The target was a bacterial GIY-YIG nuclease family protein.

Target sequence: MDMNKRRKLLAEFQQIKTYMGVAQIKNNINGKIYIDSYPNLKNKWFTLRMQLDQGRFANAELQKDWKEFGADAFTYEVLEQKEADKITDMRWEQKQILKPWLKKLQPYGDKGYNKPPRDENPQIK

Starting minibinder sequence: QSYLSDEEKLAAFDKFLDEYEDLFEEYGSSEAAMEILYNKIMDYFEDEDEADFFMSGFFDLVERLQ

Predicted structure:
Amino acid sequence: MDMNKRRKLLAEFQQIKTYMGVAQIKNNINGKIYIDSYPNLKNKWFTLRMQLDQGRFANAELQKDWKEFGADAFTYEVLEQKEADKITDMRWEQKQILKPWLKKLQPYGDKGYNKPPRDENPQIK
Amino acid sequence: QSYLSDEEKLAAFDKFLDEYEDLFEEYGSSEAAMEILYNKIMDYFEDEDEADFFMSGFFDLVERLQ
Repeated sequence: MDMNKRRKLLAEFQQIKTYMGVAQIKNNINGKIYIDSYPNLKNKWFTLRMQLDQGRFANAELQKDWKEFGADAFTYEVLEQKEADKITDMRWEQKQILKPWLKKLQPYGDKGYNKPPRDENPQIK
Repeated sequence: QSYLSDEEKLAAFDKFLDEYEDLFEEYGSSEAAMEILYNKIMDYFEDEDEADFFMSGFFDLVERLQ
């Protein structure tokens, strides 16, 4: 690659816009879903697949089914996104964007891999 | 929203761009090159969130090179 092309790629890399949002992983064999919010959705399915393939995914039930049914059993879909650069409190925004989806989809028990809330009030940790 | 300095991002970008070109020439596939680079990028950065932000931008750019 010539140096002018390389310099342009470096400049584009510094200017990349990202989107935060909510994504769904669905097990098409048993119908269970997993949803979560992320600060950066760009190429997120790739990194999630790599985590699951390596046994490093935080949700133990989804990790177990990934190993049992294989990656081809699952699909990925972005449910909602918005520009990340407008956000000043990303952790707050991730919680806010996710809450309505959790309420709507109820991805718990036989419907999904998400853990239900332990109580109505958040615990301080 | 990345915690990397601009110098660190540029240094990592240059390093992995060279490695990408070699891997793409060897395997003929952007996806194969990115799968091999995934672990190298995760090991290069101490923080997984920083690695993830770098990786997402890097992979987006190199996929457009083919």

None of these binders was made or assayed; all structures and binding effects were predicted.

The first trial combined Asp52Asn and Glu63Met. Binder Asp52 had formed a salt bridge with target Lys44 and a hydrogen bond to target Thr47, while binder Glu63 had no lasting contact. With both changes in place, predicted binding was weaker than for the starting design. The variant could not be placed reliably on the target. Losing the charge opposite target Lys44 was a plausible cause, although neither change was tried alone.

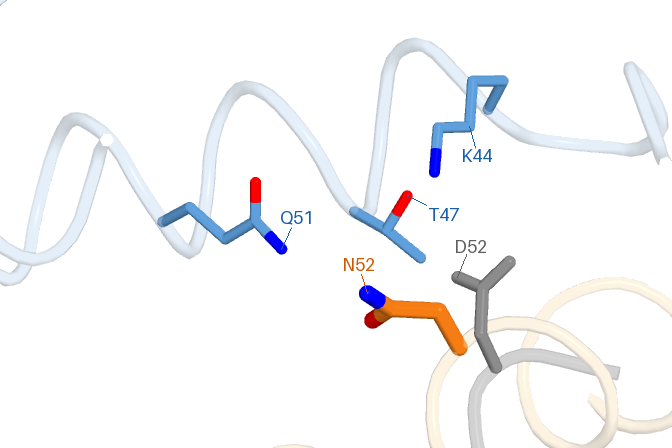
Binder Asp52Asn, with the old side chain in gray, the new one in orange, and target Lys44, Thr47 and Gln51 in blue. Here and below, any dashes link polar atoms that lie close in one sampled model; the text counts only contacts that most of the models share.

The second trial made Gln1Pro at the binder's N-terminus, where glutamine had no persistent target contact. Relative to the starting design, the variant was predicted to bind about equally well, and it was not kept. Proline also stayed free of the target, suggesting that this loop position mattered little.

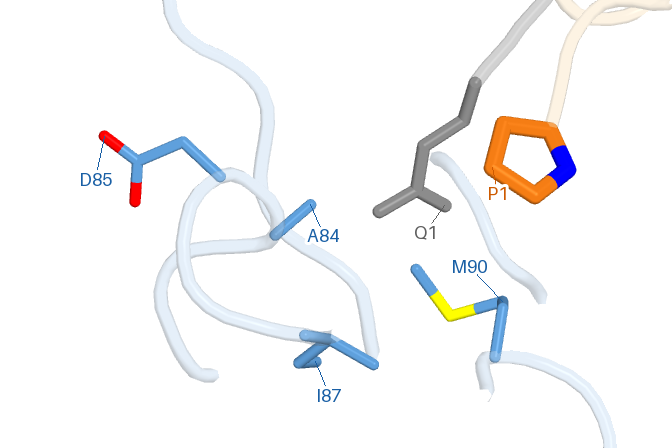
Binder Gln1Pro, shown with target Ala84, Asp85, Ile87 and Met90.

The third trial paired Asp14Tyr in helix 1 with Ala32Ile in helix 2. Binder Asp14 had formed a salt bridge with target Arg6 and touched target Leu10; binder Ala32 had no regular partner on the target. Once the binder acquired both changes, the modelled complex was more stable, and this became the best design so far. The tyrosine lay against target Arg6 and Leu10, while the isoleucine remained out of contact. A broad ring covering these side chains may have outweighed the lost salt bridge, but this trial did not separate the changes.

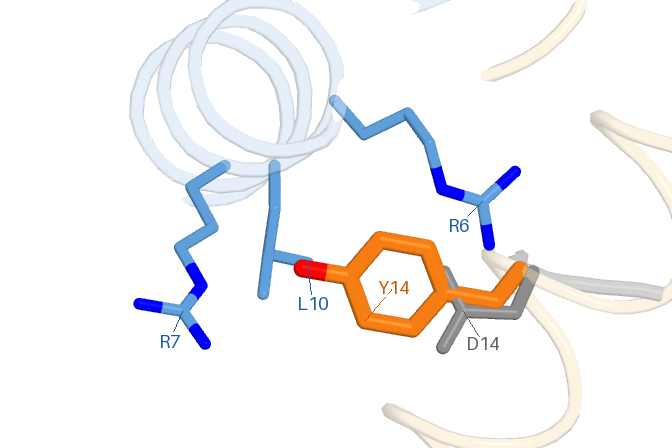
Binder Asp14Tyr beside target Arg6, Arg7 and Leu10.

The fourth trial introduced Asp60Val in helix 3, where the aspartate had rested against target Lys42. Computed binding was on a par with the best design so far, and the aspartate was retained. Valine touched the same lysine, so a negative charge appeared dispensable here in this design.

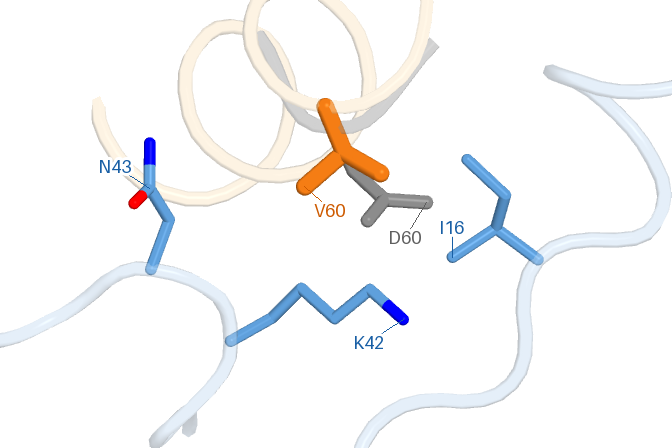
Binder Asp60Val with target Ile16, Lys42 and Asn43.

The fifth trial combined Tyr14Met and Leu61Met. The tyrosine had covered target Arg6 and Leu10, and the leucine had met target Glu12 and Phe13. With both methionines in place, predicted binding was far weaker than for the best design so far. Binder Met14 only grazed the tyrosine's partners, whereas binder Met61 kept the leucine's and added target Leu9 and Ile16. Loss of the ring seemed the likelier cause, though either change could have contributed.

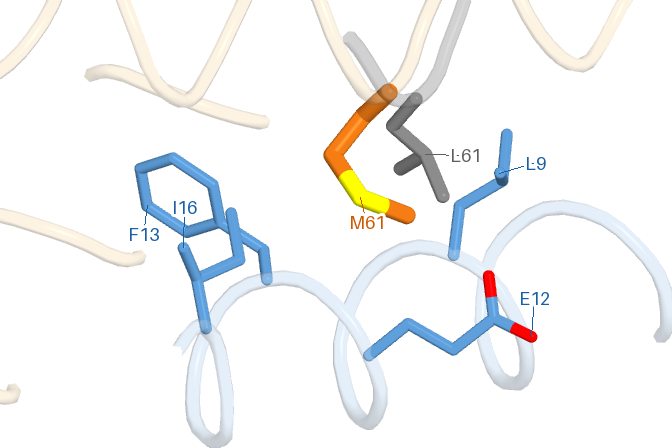
Binder Leu61Met among target Leu9, Glu12, Phe13 and Ile16.

The sixth trial, Tyr14Glu, put an acid in place of the ring lying on target Arg6 and Leu10. Relative to the best design so far, the variant was predicted to bind worse. Glutamate still touched target Leu10 but formed no salt bridge with target Arg6, which paired with binder Glu21 instead. That pairing apparently could not replace the ring's packing.

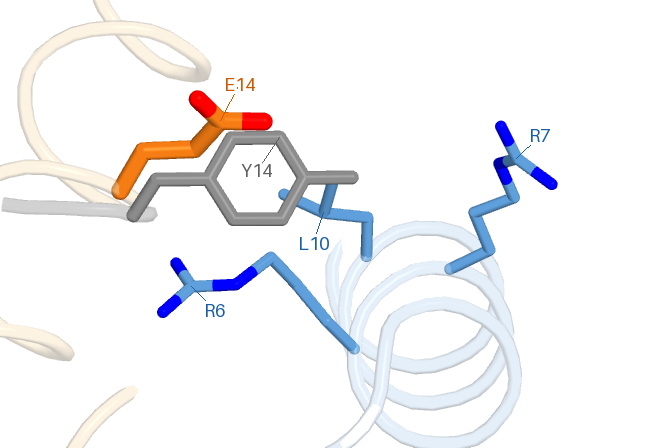
Binder Tyr14Glu near target Arg6, Arg7 and Leu10.

The seventh trial, Tyr14Gln, set a neutral amide where the ring had met target Arg6 and Leu10. After this change, the modelled complex was much less stable. Glutamine made a backbone-mediated hydrogen bond with target Arg6 but lost the packing. It may have fared worse than glutamate because it lacked both the ring and a charge suited to this arginine-rich stretch of target helix.

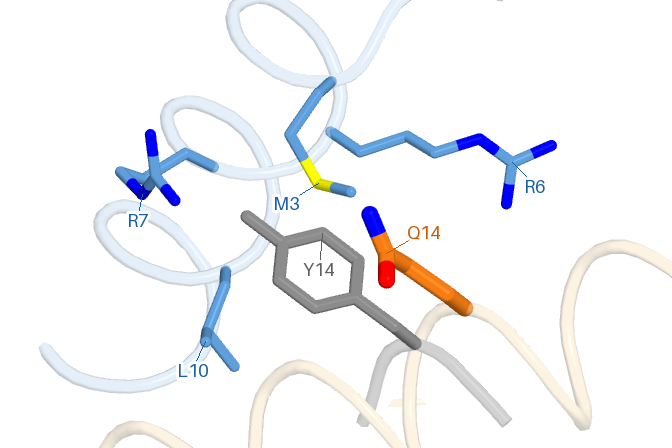
Binder Tyr14Gln with target Met3, Arg6, Arg7 and Leu10.

The eighth trial paired Leu10Glu with Ser56Gly. Binder Leu10 had touched the target's own Leu10. Binder Ser56 had hydrogen-bonded to target Asn40, leaned on target Lys42 and shared a backbone hydrogen bond with target Asn43. Computed binding showed a gain over the best design so far, and both changes were carried forward. Glutamate preserved the leucine's contact, glycine kept only the backbone bond, and binder Phe53 gained a backbone hydrogen bond to target Asn40. Removing the serine side chain may have let helix 3 settle against this target loop, but the glutamate could also have been responsible.

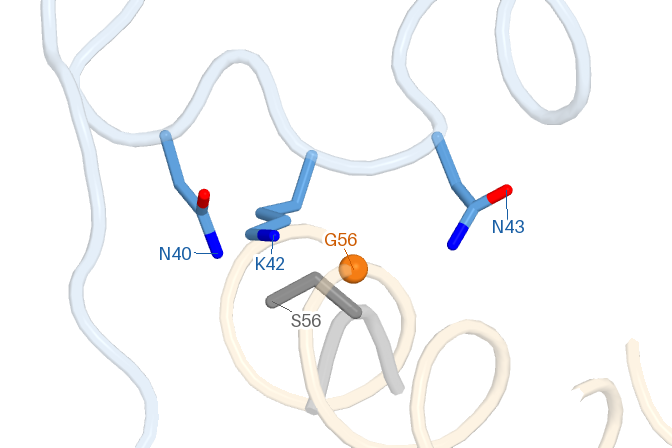
Binder Ser56Gly beside target Asn40, Lys42 and Asn43.

The ninth trial made Phe58Leu in helix 3, where the phenylalanine had merely brushed target Phe13. With leucine in place, predicted binding was stronger than for the best design so far, and the change was kept. Leucine's own contact was equally marginal. Elsewhere, binder Glu31 gained a salt bridge with target Arg49, and binder Met55 and Phe59 reached target Phe46 and Asn43, respectively, while the backbone bond to target Asn40 disappeared. The smaller side chain may have acted indirectly, by adjusting how the binder's helices fitted together.

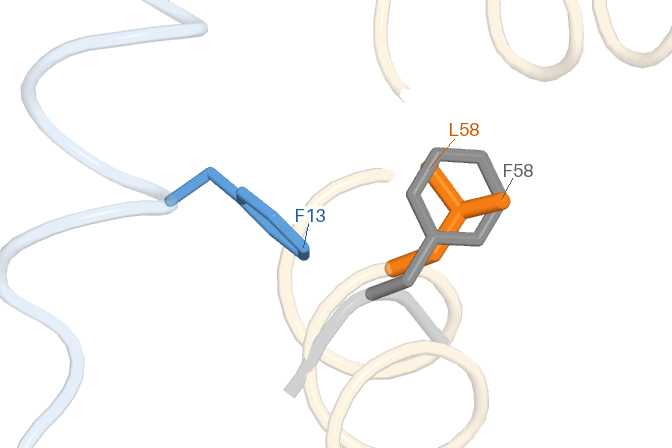
Binder Phe58Leu with target Phe13.

Trial 10 combined Asp60Val and Arg64Lys. The aspartate by then formed a salt bridge with target Lys42, and the arginine formed one with target Glu12. Compared with the best design so far, the variant was expected to bind worse. Lysine preserved its bridge, valine touched target Ile16 and Lys42 without charge pairing, and binder Gly56 lost its backbone bond to target Asn43. Since valine had been tolerated earlier, either lysine was a poor substitute or the aspartate had become more useful.

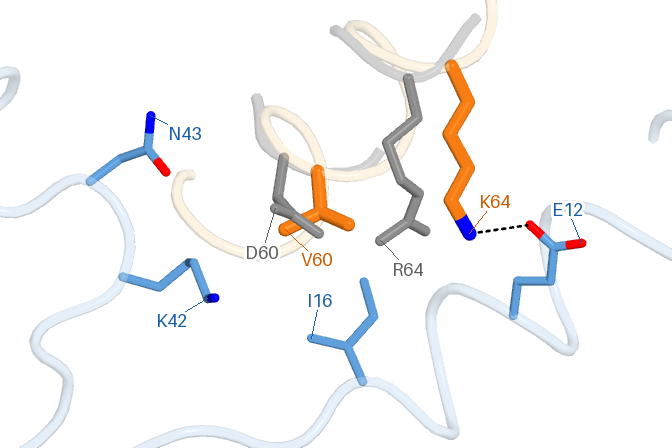
Binder Asp60Val and Arg64Lys with target Glu12, Ile16, Lys42 and Asn43.

Trial 11 introduced Tyr14Asp and Phe59Glu. The tyrosine had lain on target Arg6 and Leu10, and the phenylalanine on target Asn43 and Phe46. Once the binder carried both acids, the modelled complex was far less stable. Aspartate formed a salt bridge with target Arg6, while glutamate kept the phenylalanine's partners and hydrogen-bonded to target Asn43. Binder Glu31 lost its salt bridge and binder Gly56 its backbone bond. The new polar contacts probably did not repay the loss of aromatic surface.

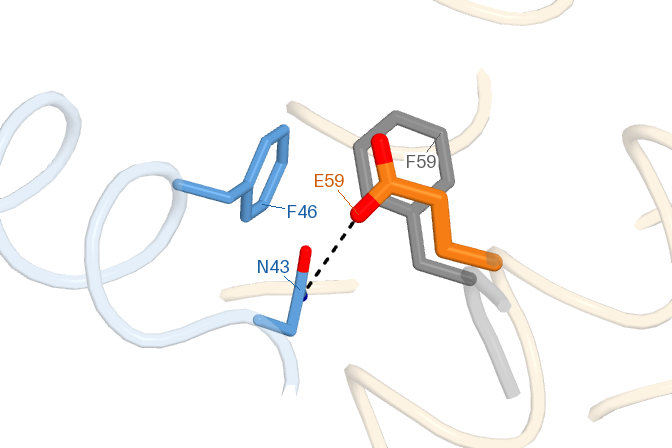
Binder Phe59Glu beside target Asn43 and Phe46.

Trial 12 made Phe13Glu and Leu17Glu in helix 1. Binder Phe13 had nestled among target Leu9, Leu10 and Phe13, while binder Leu17 had skimmed target Met1 and Leu9. Computed binding showed a large loss relative to the best design so far. No dependable bound arrangement emerged. The cost of burying charges against a hydrophobic patch was a likely reason.

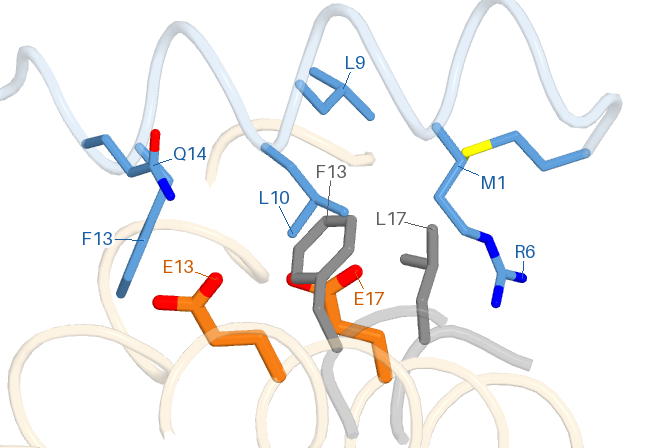
Binder Phe13Glu and Leu17Glu with target Met1, Arg6, Leu9, Leu10, Phe13 and Gln14.

Trial 13 introduced Glu10Tyr, replacing a glutamate that had touched target Leu10. With this tyrosine in place, predicted binding was weaker than for the best design so far. It met target Leu10 and Gln14 and hydrogen-bonded to the latter, but binder Glu31 lost its bridge to target Arg49, and binder Phe59 left target Asn43. The bulkier residue may have gained local contacts at the expense of the overall fit.

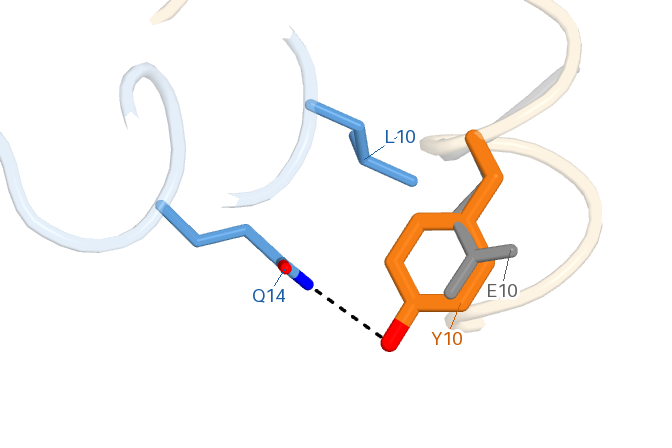
Binder Glu10Tyr near target Leu10 and Gln14.

Trial 14 paired Gly57Ile with Arg64Asp. The glycine had made only faint contact with target Phe13, Ile16 and Lys42, and the arginine had bridged to target Glu12. Relative to the best design so far, the variant was predicted to bind worse. Isoleucine pressed against target Phe13, Ile16 and Thr18, while aspartate held no lasting contact. Replacing a salt bridge with like charges could have explained the loss, as could crowding by isoleucine.

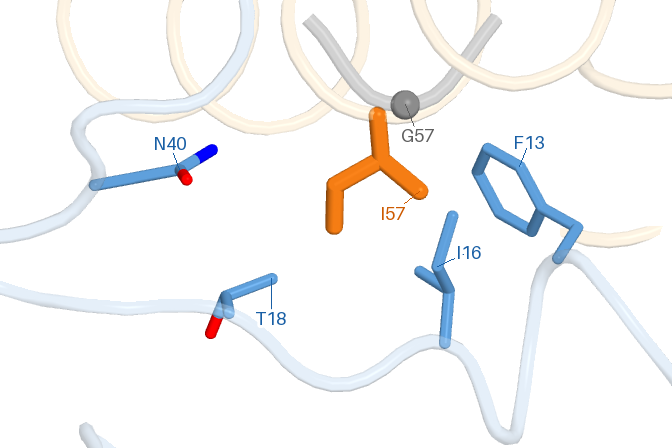
Binder Gly57Ile among target Phe13, Ile16, Thr18 and Asn40.

Trial 15 made Asp6Glu early in helix 1, where the aspartate had no sustained target contact. After this change, the modelled complex was about as stable as before, and the aspartate was retained. Glutamate likewise stayed off the target, consistent with a conservative swap outside the interface.

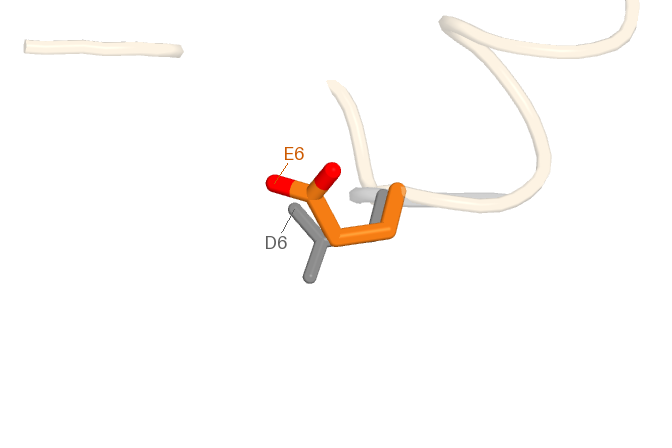
Binder Asp6Glu, with no target residue near enough to be drawn.

Trial 16 made Tyr14Asp alone, restoring the starting residue where the ring had covered target Arg6 and Leu10. Computed binding showed a loss relative to the best design so far. Aspartate formed a salt bridge and a backbone hydrogen bond with target Arg6 but no longer reached target Leu10. This isolated the tyrosine's advantage and suggested that its packing was worth more than the charge pair.

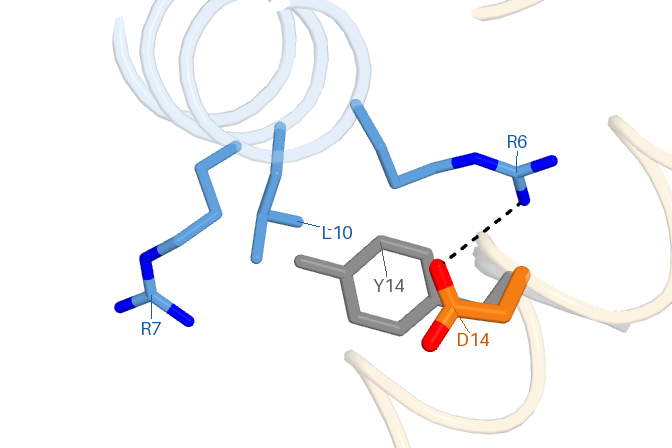
Binder Tyr14Asp beside target Arg6, Arg7 and Leu10.

Trial 17 combined Tyr14Leu and Asp60Glu. The tyrosine had rested on target Arg6 and Leu10, and the aspartate had paired with target Lys42. With both changes in place, predicted binding was weaker than for the best design so far. Both new residues kept these partners, so their contacts did not explain the result. Leucine may have covered the site less fully than a flat ring.

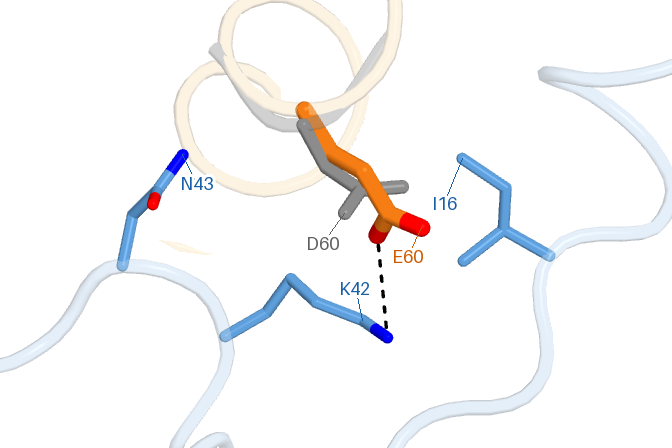
Binder Asp60Glu with target Ile16, Lys42 and Asn43.

Trial 18 paired Glu10Leu with Tyr14Thr. Both old residues had touched target Leu10, and the tyrosine also target Arg6. Compared with the best design so far, the variant was expected to bind far worse. Leucine maintained the glutamate's contact, but threonine scarcely reached either target residue, and binder Glu31 lost its salt bridge. Threonine's short, branched side chain was a likely contributor, though its effect was not isolated.

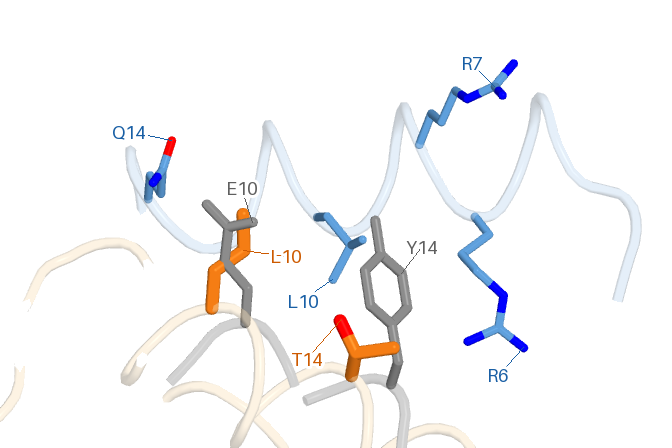
Binder Tyr14Thr and Glu10Leu with target Arg6, Arg7, Leu10 and Gln14.

The best design overall came from the ninth trial and carried Leu10Glu, Asp14Tyr, Ala32Ile, Ser56Gly and Phe58Leu. It was predicted to bind far better than the starting design, and its interface was modelled with confidence.

Final sequence: QSYLSDEEKEAAFYKFLDEYEDLFEEYGSSEIAMEILYNKIMDYFEDEDEADFFMGGLFDLVERLQ

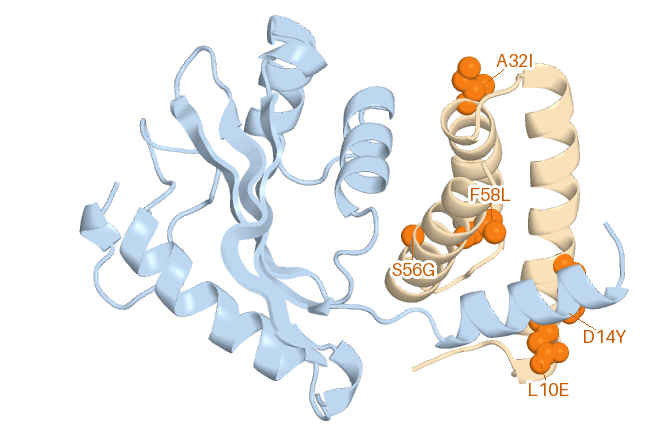
The whole final complex, with the target in pale blue, the binder in pale orange and side chains differing from the start as orange spheres.

Against this target, the predictions favored aromatic residues on binder helix 1: Tyr14 across target Arg6 and Leu10, and Phe13 on the patch formed by target Leu9, Leu10 and Phe13. Single changes supported tyrosine at binder position 14, leucine over phenylalanine at 58, and glutamate over tyrosine at 10. Support for binder Phe13 came only from a paired change, as did that for binder Phe59 against target Phe46, for small glycines at binder positions 56 and 57, and for the salt bridges from binder Asp52 and Arg64 to target Lys44 and Glu12, respectively. Binder positions 1 and 6 tolerated the changes tried, as did 60 in an earlier design. The predictions disfavored designs that replaced interface aromatics with acids, broke those salt bridges, or added bulk that gained local contacts while disturbing others.